# Reading a minibinder interface on a bacterial thioesterase domain

An arginine stands out on the last helix of the target, a bacterial thioesterase domain-containing protein. Set beside a stripe of hydrophobic side chains, it offers both a charged tip to pair with and a long stem to lean against.

Target sequence: MSENLFIYPLRIHIEDTDFTGIVYHSNYLKFMERARSEWAELVGMGLDYQRSHQIFFVVHSVQLFFLKPARLHEQVEVVSRIKVIGGASLTYDQYLRPRHSPDKILCKAEIKIACTDGMMLPSAVPDAPFLKRVAELLNTL

Starting minibinder, 89 residues: SMMAMLDGRQRLLKMAFGMVVKKYEDDPNFAADLAEAQELVDKVDALLAKAKADPKNAAKYDKETFENQDRLLDVLLKVAREGKAEANQ

Modelled complex:
């Protein structure tokens, strides 16, 4: 089984929940987006890089599964792994789990990100050969 | 910029190195490889620091930085592959 590429910890706050203290469905996407943004910064493909090179990462498609509720004040983490590195796309496996019960999965997703230029045409994934080798390394651990 | 990419590579490599160390630091078969990886991390950090200290001439460090980052990744991949093979025996 592959190891995790990136772990993004967060706490569930009242603004993330409905009145019952359960995370509203769309906010899982926000948590997963934050994790991907942090990963992009980590690998040097953050906002400054994207603007200067006119290379943008946009969500192409999302598949979500809501397995167990995440609750107010719960300490959780988004676990992210790059599943596929295409010519002009990245496919992530992402899931939310409790920080102290890592065997549980609260929500999981497959998210395809398109790499585009400033005209919304396909653009190559930056540094793809390096990223593929790092993904192989992390998957082998 | 090239410096931003090389910094990002290094942050990712250091994260990956930490994971490899955590898994294999107690295995003497990999002690030399892990020591080489640490030296490469330190060398690349020094090259990046030199580039940041002299921005007008930063590009002169790029080739050596790339080469040492690629070697570092080679070493980490070797440890991960061989460590997995030992576990499957």

The binder meets this site with its first and third helices. Helix 1 reaches target Leu42, Val43, Tyr49, Asp127 and Phe130, while helix 3 follows the target from that arginine, Arg133, to Leu141. All structures and binding effects described here are computed predictions, and none comes from an experiment. Each variant is made from the baseline, meaning the best design so far, and is compared with it. Mutations always refer to the binder.

Variant 1. We look at Asp74Ser, and the predicted call is essentially no change in binding. Asp74, on binder helix 3, forms a salt bridge with target Arg133, and serine replaces it with a hydrogen bond to the same residue. A neutral polar group seems to serve about as well as a negative charge here. The starting design remains the baseline.

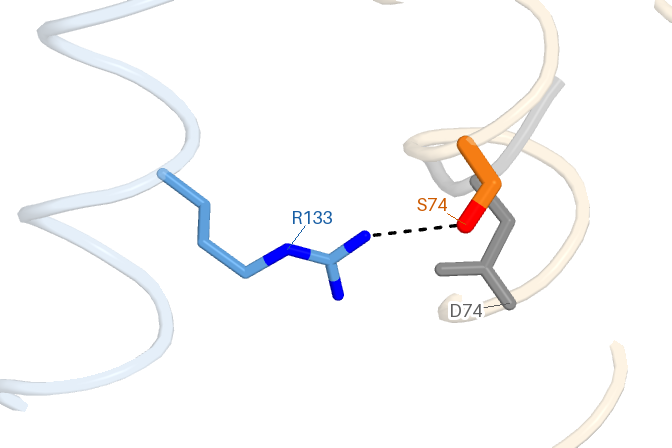
Asp74Ser beside target Arg133, with the old side chain in gray, the new one in orange and target residues in blue. The close-ups each come from a single predicted structure, whose polar contacts are dashed; the text counts only contacts that most of the models share.

Variant 2. The predicted effect of Arg9Gln/Leu12Tyr/Leu77Phe on binding is strongly detrimental. In the baseline, binder Arg9 pairs with target Asp127 and rests on Phe130, binder Leu12 sits against target Val43 and Val134, and binder Leu77 lies across target Arg133, Glu136 and Leu137. The variant cannot be placed reliably on the target. Losing a charge pair and crowding the interface with aromatic rings are both plausible causes, and the set is dropped.

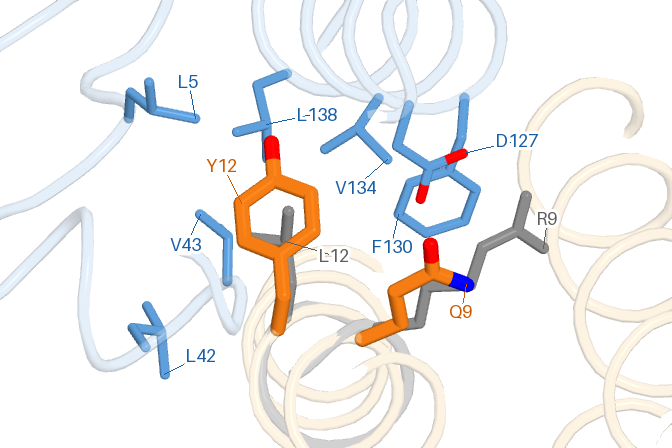
Leu12Tyr and Arg9Gln laid onto the baseline pose, near target Val43, Asp127, Phe130 and Val134.

Variant 3. Asp74Gln/Leu77Ile is predicted to be affinity-preserving. Glutamine only grazes target Arg133, where aspartate makes a salt bridge, and isoleucine keeps target Leu137 while giving up Arg133 and Glu136. These contacts with charged residues appear dispensable, perhaps because water competes well for them. The baseline stays as it is.

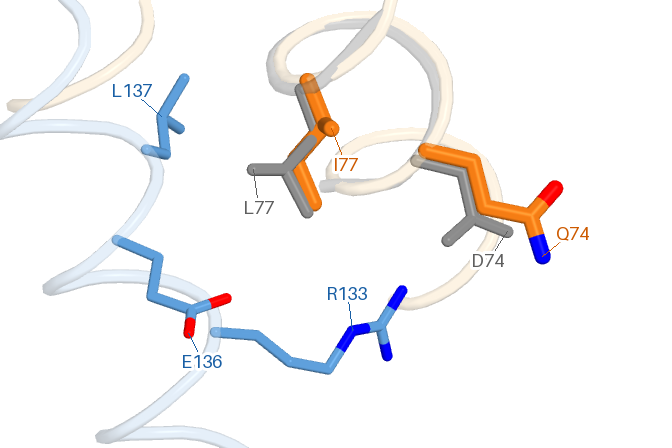
Leu77Ile and Asp74Gln with target Arg133, Glu136 and Leu137.

Variant 4. Following Leu76Gln, the modelled complex shows severely impaired binding. Binder Leu76 presses against target Leu137, and with glutamine there, no dependable bound arrangement emerges. Because this is a single mutation, the loss belongs to position 76. The likely reason is that an amide in greasy surroundings gives up hydrogen bonds to water and finds no replacements. Leucine stays.

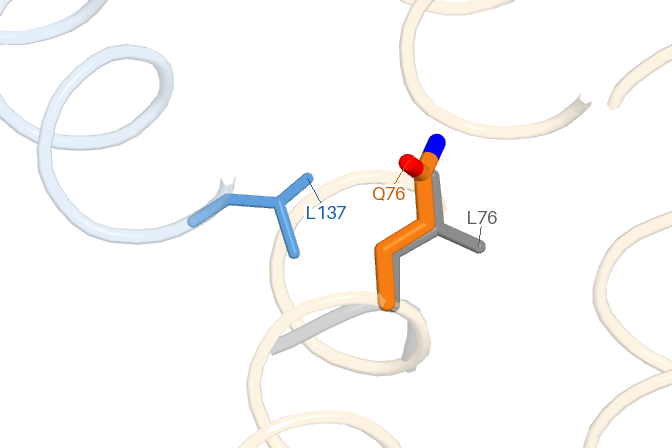
Leu76Gln laid onto the baseline pose, next to target Leu137.

Variant 5. For Gly8Ser/Arg9Tyr/Ala80His, the computed verdict is a greatly impaired binder. Beforehand, binder Gly8 skims target Leu42, Val43 and Gly44, binder Arg9 pairs with target Asp127, and binder Ala80 meets target Thr140 and Leu141. The variant's placement is too uncertain to read new contacts from. Tyrosine cannot keep the salt bridge, and serine may crowd a close approach, but the mutations cannot be judged separately here. The set is rejected.

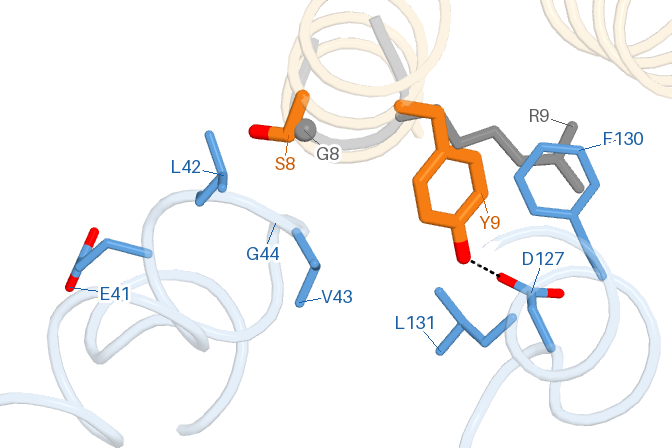
Arg9Tyr and Gly8Ser among target Leu42, Val43, Gly44, Asp127 and Phe130.

Variant 6. The mutation is Leu77Ile, and predicted binding is about unchanged relative to the baseline. Isoleucine again holds only target Leu137. Elsewhere, binder Met19 leaves target Leu141, and binder Arg81 loses its salt bridge to target Glu136, with no evident net cost. This suggests that position 77 mainly needs to present an aliphatic surface to Leu137. The mutation is not carried forward.

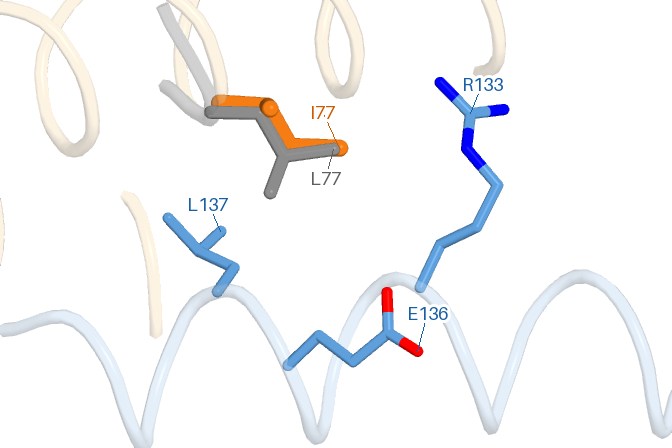
Leu77Ile facing target Arg133, Glu136 and Leu137.

Variant 7. We turn to Met5Leu/Phe66Lys, and the predicted call is greatly enhanced binding. On helix 1, methionine touches target Tyr49 and Asp127, whereas leucine settles against target Met45 and Tyr49, a more hydrophobic pairing. Position 66, on helix 3, has no lasting contact with the target before or after, and binder Lys23 lets go of target Leu141. Leucine offers the more visible explanation, although Lys66 could act through the binder's own fold. Both mutations enter the baseline.

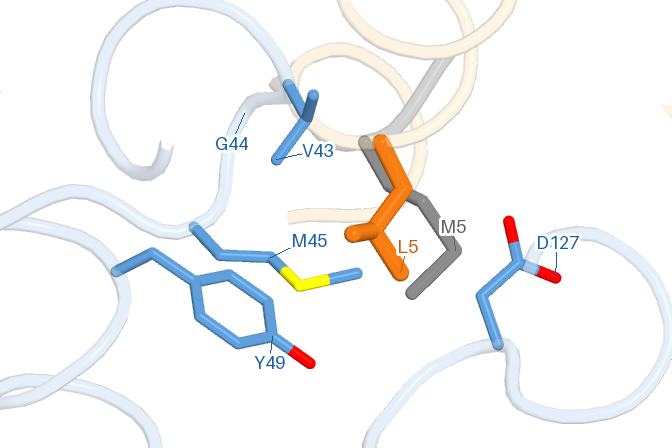
Met5Leu with target Met45, Tyr49 and Asp127.

Variant 8. The computed effect of Ala16Arg/Leu76Val/Leu77Tyr on binding is highly unfavorable. All three original side chains gather around target Leu137, with binder Ala16 only brushing it and target Leu138. The variant yields no trustworthy complex. A long charged group, a shortened hydrophobe and a bulky ring could each disturb the fit around that leucine. The baseline is retained.

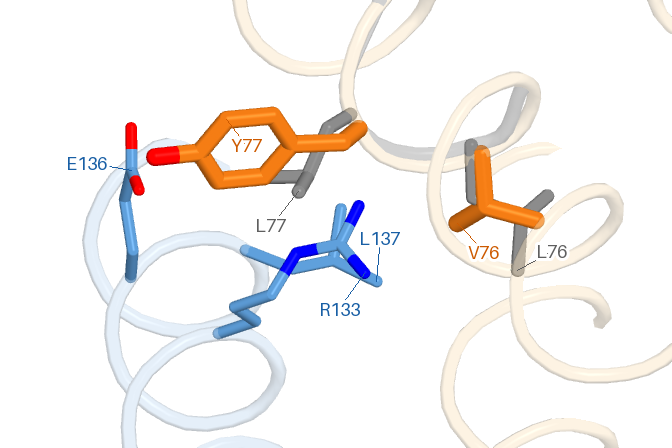
Leu77Tyr and Leu76Val laid onto the baseline pose, beside target Arg133, Glu136 and Leu137.

Variant 9. Ala4Lys/Arg9Glu/Leu73Ala is predicted to be sharply affinity-lowering. Binder Ala4 lightly touches target Val43 and Gly44, binder Arg9 pairs with target Asp127, and binder Leu73 covers target Phe130, Arg133 and Val134. No convincing binding geometry remains after mutation. Glutamate would probably repel Asp127, and alanine would leave much of the hydrophobic patch uncovered, though neither effect is isolated. None of these mutations is kept.

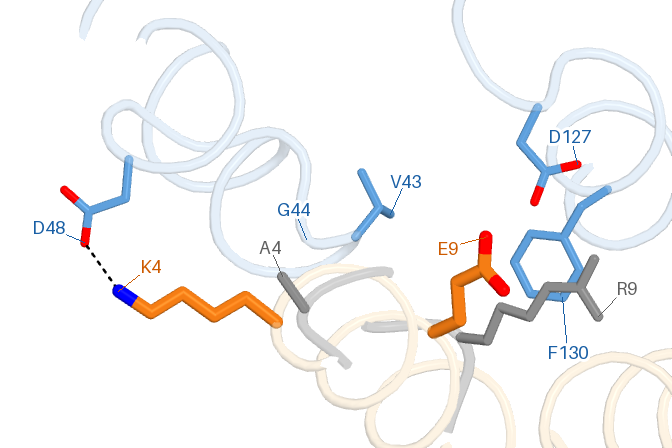
Arg9Glu and Ala4Lys near target Val43, Gly44, Asp48, Asp127 and Phe130.

Variant 10. Following Leu12His/Leu77Tyr, the complex shows much weaker predicted binding. The baseline sets binder Leu12 against target Val43 and Val134, and binder Leu77 against target Glu136 and Leu137, while the variant's position is unresolved. A polar imidazole seems a poor partner for valines. However, each ring tried so far at position 12 comes with a ring at 77, so either site could be responsible. Both leucines stay.

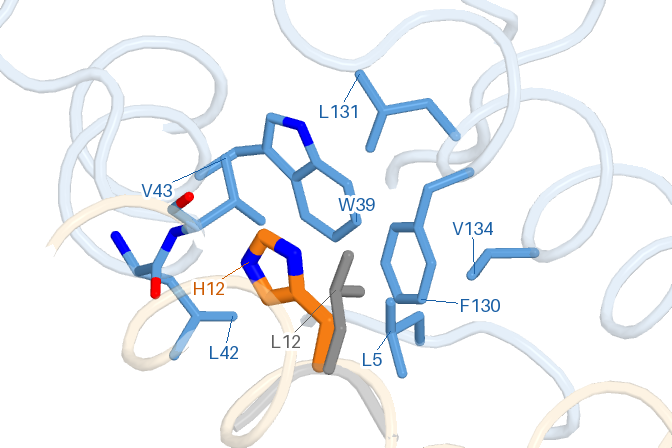
Leu12His laid onto the baseline pose, amid target Trp39, Val43, Phe130 and Val134.

Variant 11. For Ala4Pro/Leu5Met/Ala16Leu, the predicted verdict is a far poorer binder. Proline loses alanine's faint touch on target Val43 and Gly44, and the restored methionine trades target Met45 and Tyr49 for Asp127. Leu16 reaches further than alanine, to target Val134, Leu137 and Leu138, yet binder Arg11, Met19 and Leu73 lose their packing against target Leu42, Glu3 and Val134, respectively. Undoing Leu5 may be costly, or the larger residue at 16 may wedge the surfaces apart. The baseline stands.

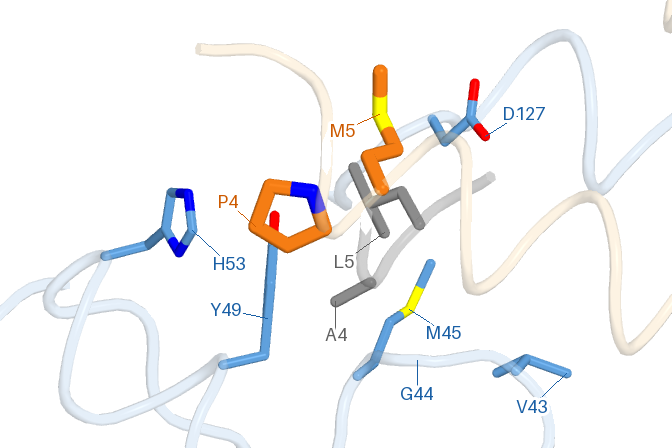
Leu5Met and Ala4Pro with target Gly44, Met45, Tyr49 and Asp127.

Variant 12. The mutations are Ala4Pro/Gly18Pro/Asp74Ser, and predicted binding is improved relative to the baseline. With Leu5 beside it, Pro4 now nestles against target Gly44 and Tyr49, firming up alanine's marginal contact. Ser74 again swaps the salt bridge to target Arg133 for a hydrogen bond, and binder Ala80 slips off target Leu141. Position 18 makes no persistent target contact either way, and since proline usually strains a helix, its tolerance there is unexplained. The packing of Pro4 is a plausible but unproven source of the gain. All three are carried forward.

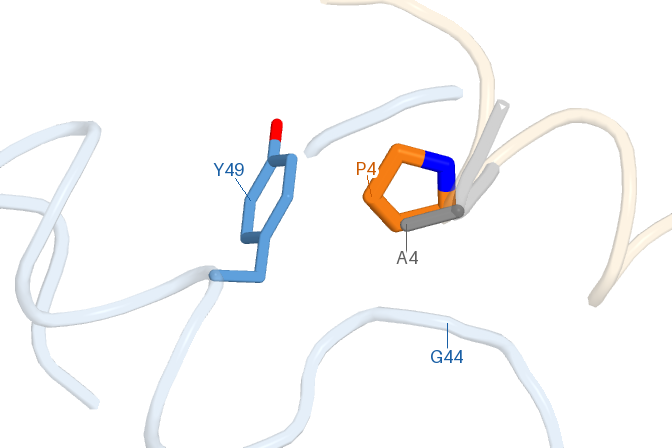
Ala4Pro beside target Gly44 and Tyr49.

Variant 13. We examine Val20Phe/Ser74Gln/Ala80Met, and the predicted call is greatly reduced binding. Phe20 adds target Leu137 to valine's contact with Leu141, and Met80 extends from target Thr140 to Glu136 and Leu137. Meanwhile Gln74 loses the hydrogen bond to target Arg133, and binder Met15 and Leu77 part from target Leu42 and Glu136, respectively. Since Gln74 is tolerated in variant 3, crowding by the larger side chains converging on Leu137 seems the likelier cause. The variant is discarded.

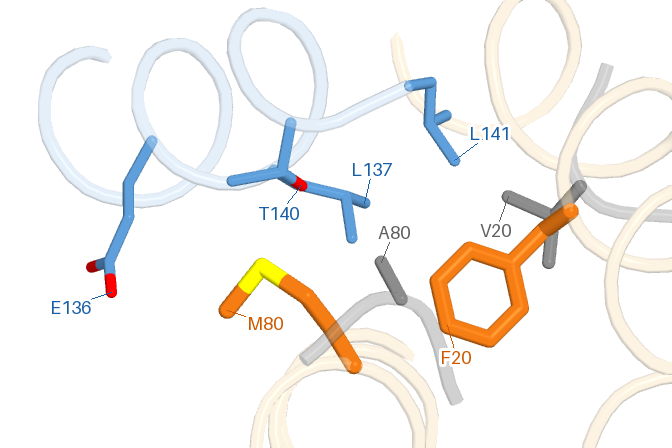
Ala80Met and Val20Phe around target Glu136, Leu137, Thr140 and Leu141.

Variant 14. The modelled effect of Met19Ala on binding is roughly neutral. Methionine, on helix 1, lies against target Leu138 and Leu141, while alanine scarcely reaches Leu141. Hydrophobic contact from this position, at the very end of the target chain, apparently contributes little. The baseline keeps Met19.

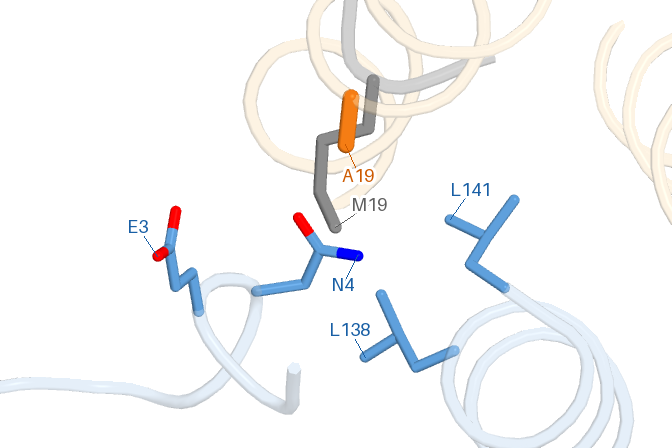
Met19Ala with target Glu3, Asn4, Leu138 and Leu141.

Variant 15. Arg11His/Arg81Val is predicted to be strongly affinity-lowering. Binder Arg11 donates hydrogen bonds to the backbone of target Glu41 and Leu42, whereas the shorter histidine keeps only the packing against Leu42. Val81 gives up the salt bridge to target Glu136 and just brushes Thr140, and binder Met15 leaves target Leu42. That salt bridge disappears harmlessly in variant 6, which points tentatively to position 11. Both arginines remain.

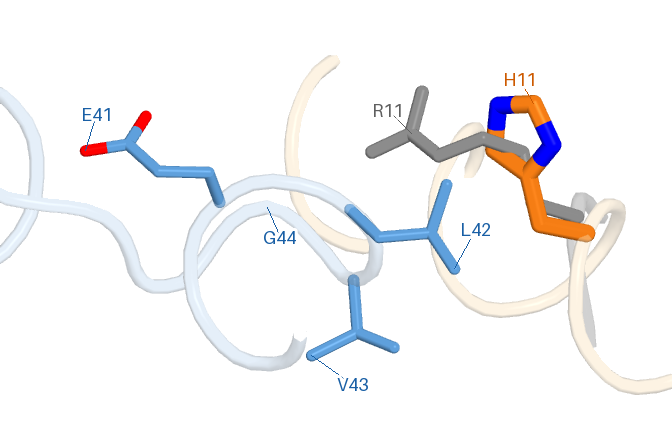
Arg11His alongside target Glu41, Leu42, Val43 and Gly44.

Variant 16. Following Arg9Lys/Leu76Arg, the computed complex shows heavily impaired binding. In the baseline, binder Arg9 engages target Asp127 and Phe130, and binder Leu76 engages target Leu137; the variant has no credible docked position. Lysine preserves the charge at 9, though not the flat guanidinium group, while arginine brings charge into a hydrophobic contact. Variant 4 makes position 76 the stronger suspect without clearing lysine. Neither is adopted.

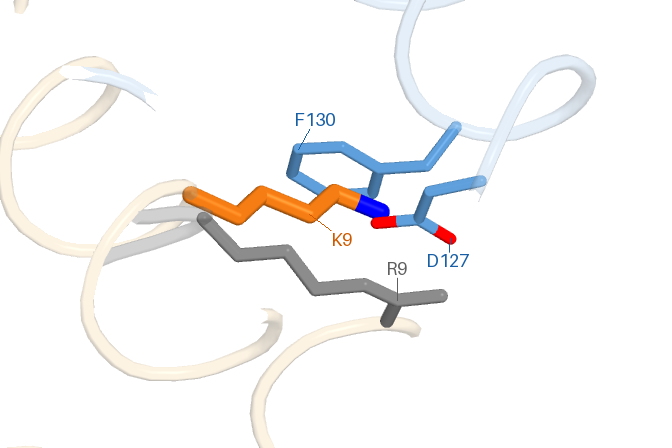
Arg9Lys laid onto the baseline pose, near target Asp127 and Phe130.

Variant 17. For Ala80His, the predicted verdict is an improved binder. Alanine touches only target Thr140, whereas histidine lies against Leu137, Thr140 and Leu141 and hydrogen-bonds to both the side chain and backbone of Thr140. Binder Leu12 gains target Phe6 and Val134, and binder Val20 gains target Leu137, while binder Met15, Leu73 and Lys84 release target Leu42, Leu137 and Thr140, respectively. A ring that both packs and hydrogen-bonds seems well suited to this partly polar helix end, which suggests that the trouble in variant 5 lies with its other mutations or its earlier baseline. His80 is kept.

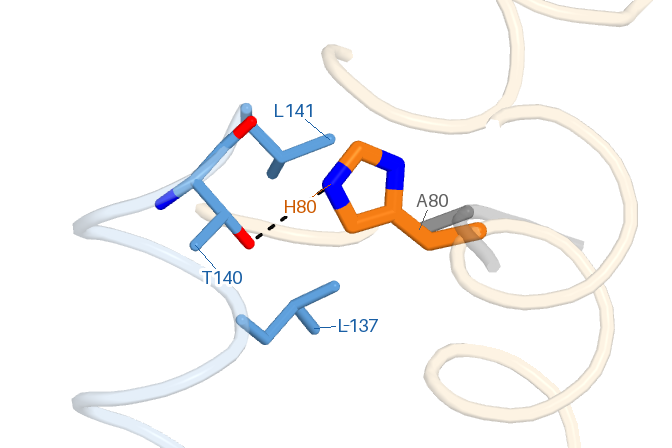
Ala80His with target Leu137, Thr140 and Leu141.

The best design overall is variant 17, which carries Ala4Pro/Met5Leu/Gly18Pro/Phe66Lys/Asp74Ser/Ala80His. It is predicted to bind far better than the starting design, and its interface is modelled with confidence.

Final sequence: SMMPLLDGRQRLLKMAFPMVVKKYEDDPNFAADLAEAQELVDKVDALLAKAKADPKNAAKYDKETKENQDRLLSVLLKVHREGKAEANQ

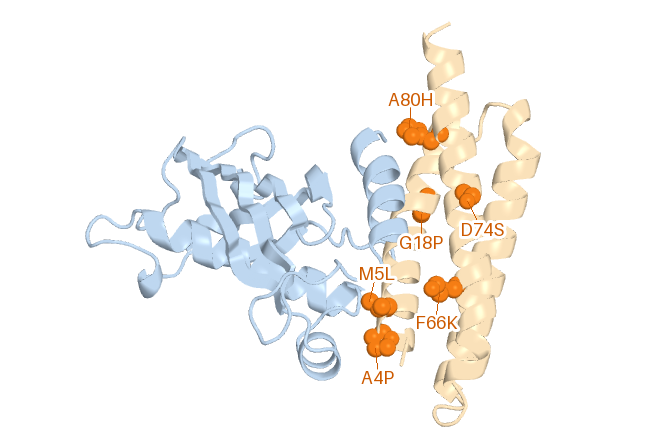
The whole final complex, with the target in pale blue, the binder in pale orange and side chains that differ from the start as orange spheres.

The predictions favor a binder with a snug aliphatic center. Binder Leu12, Leu13 and Leu73 cover the patch around target Val43, Phe130 and Val134, while binder Val20, Leu76 and Leu77 surround target Leu137. The case for a hydrophobe is most direct at position 76, and position 77 accepts isoleucine as well as leucine.

At the ends of the interface, they favor binder Pro4 and Leu5 against target Gly44, Met45 and Tyr49, and binder His80 at target Thr140, although only the histidine's benefit is shown in isolation. Arginines at binder positions 9 and 11 appear worth keeping, for target Asp127 and the region around Leu42. Binder position 74 needs no negative charge to face target Arg133, and position 19 can shrink to alanine.

The clearest thing to avoid is a polar side chain at binder position 76. On the weaker evidence of combined mutations, the predictions also disfavor replacing Arg9 or Arg11, trimming Leu73, putting rings at 12 and 77, enlarging Ala16, or pairing Phe20 with Met80. Added bulk seems to help predicted binding only where the target has room for it and matching chemistry.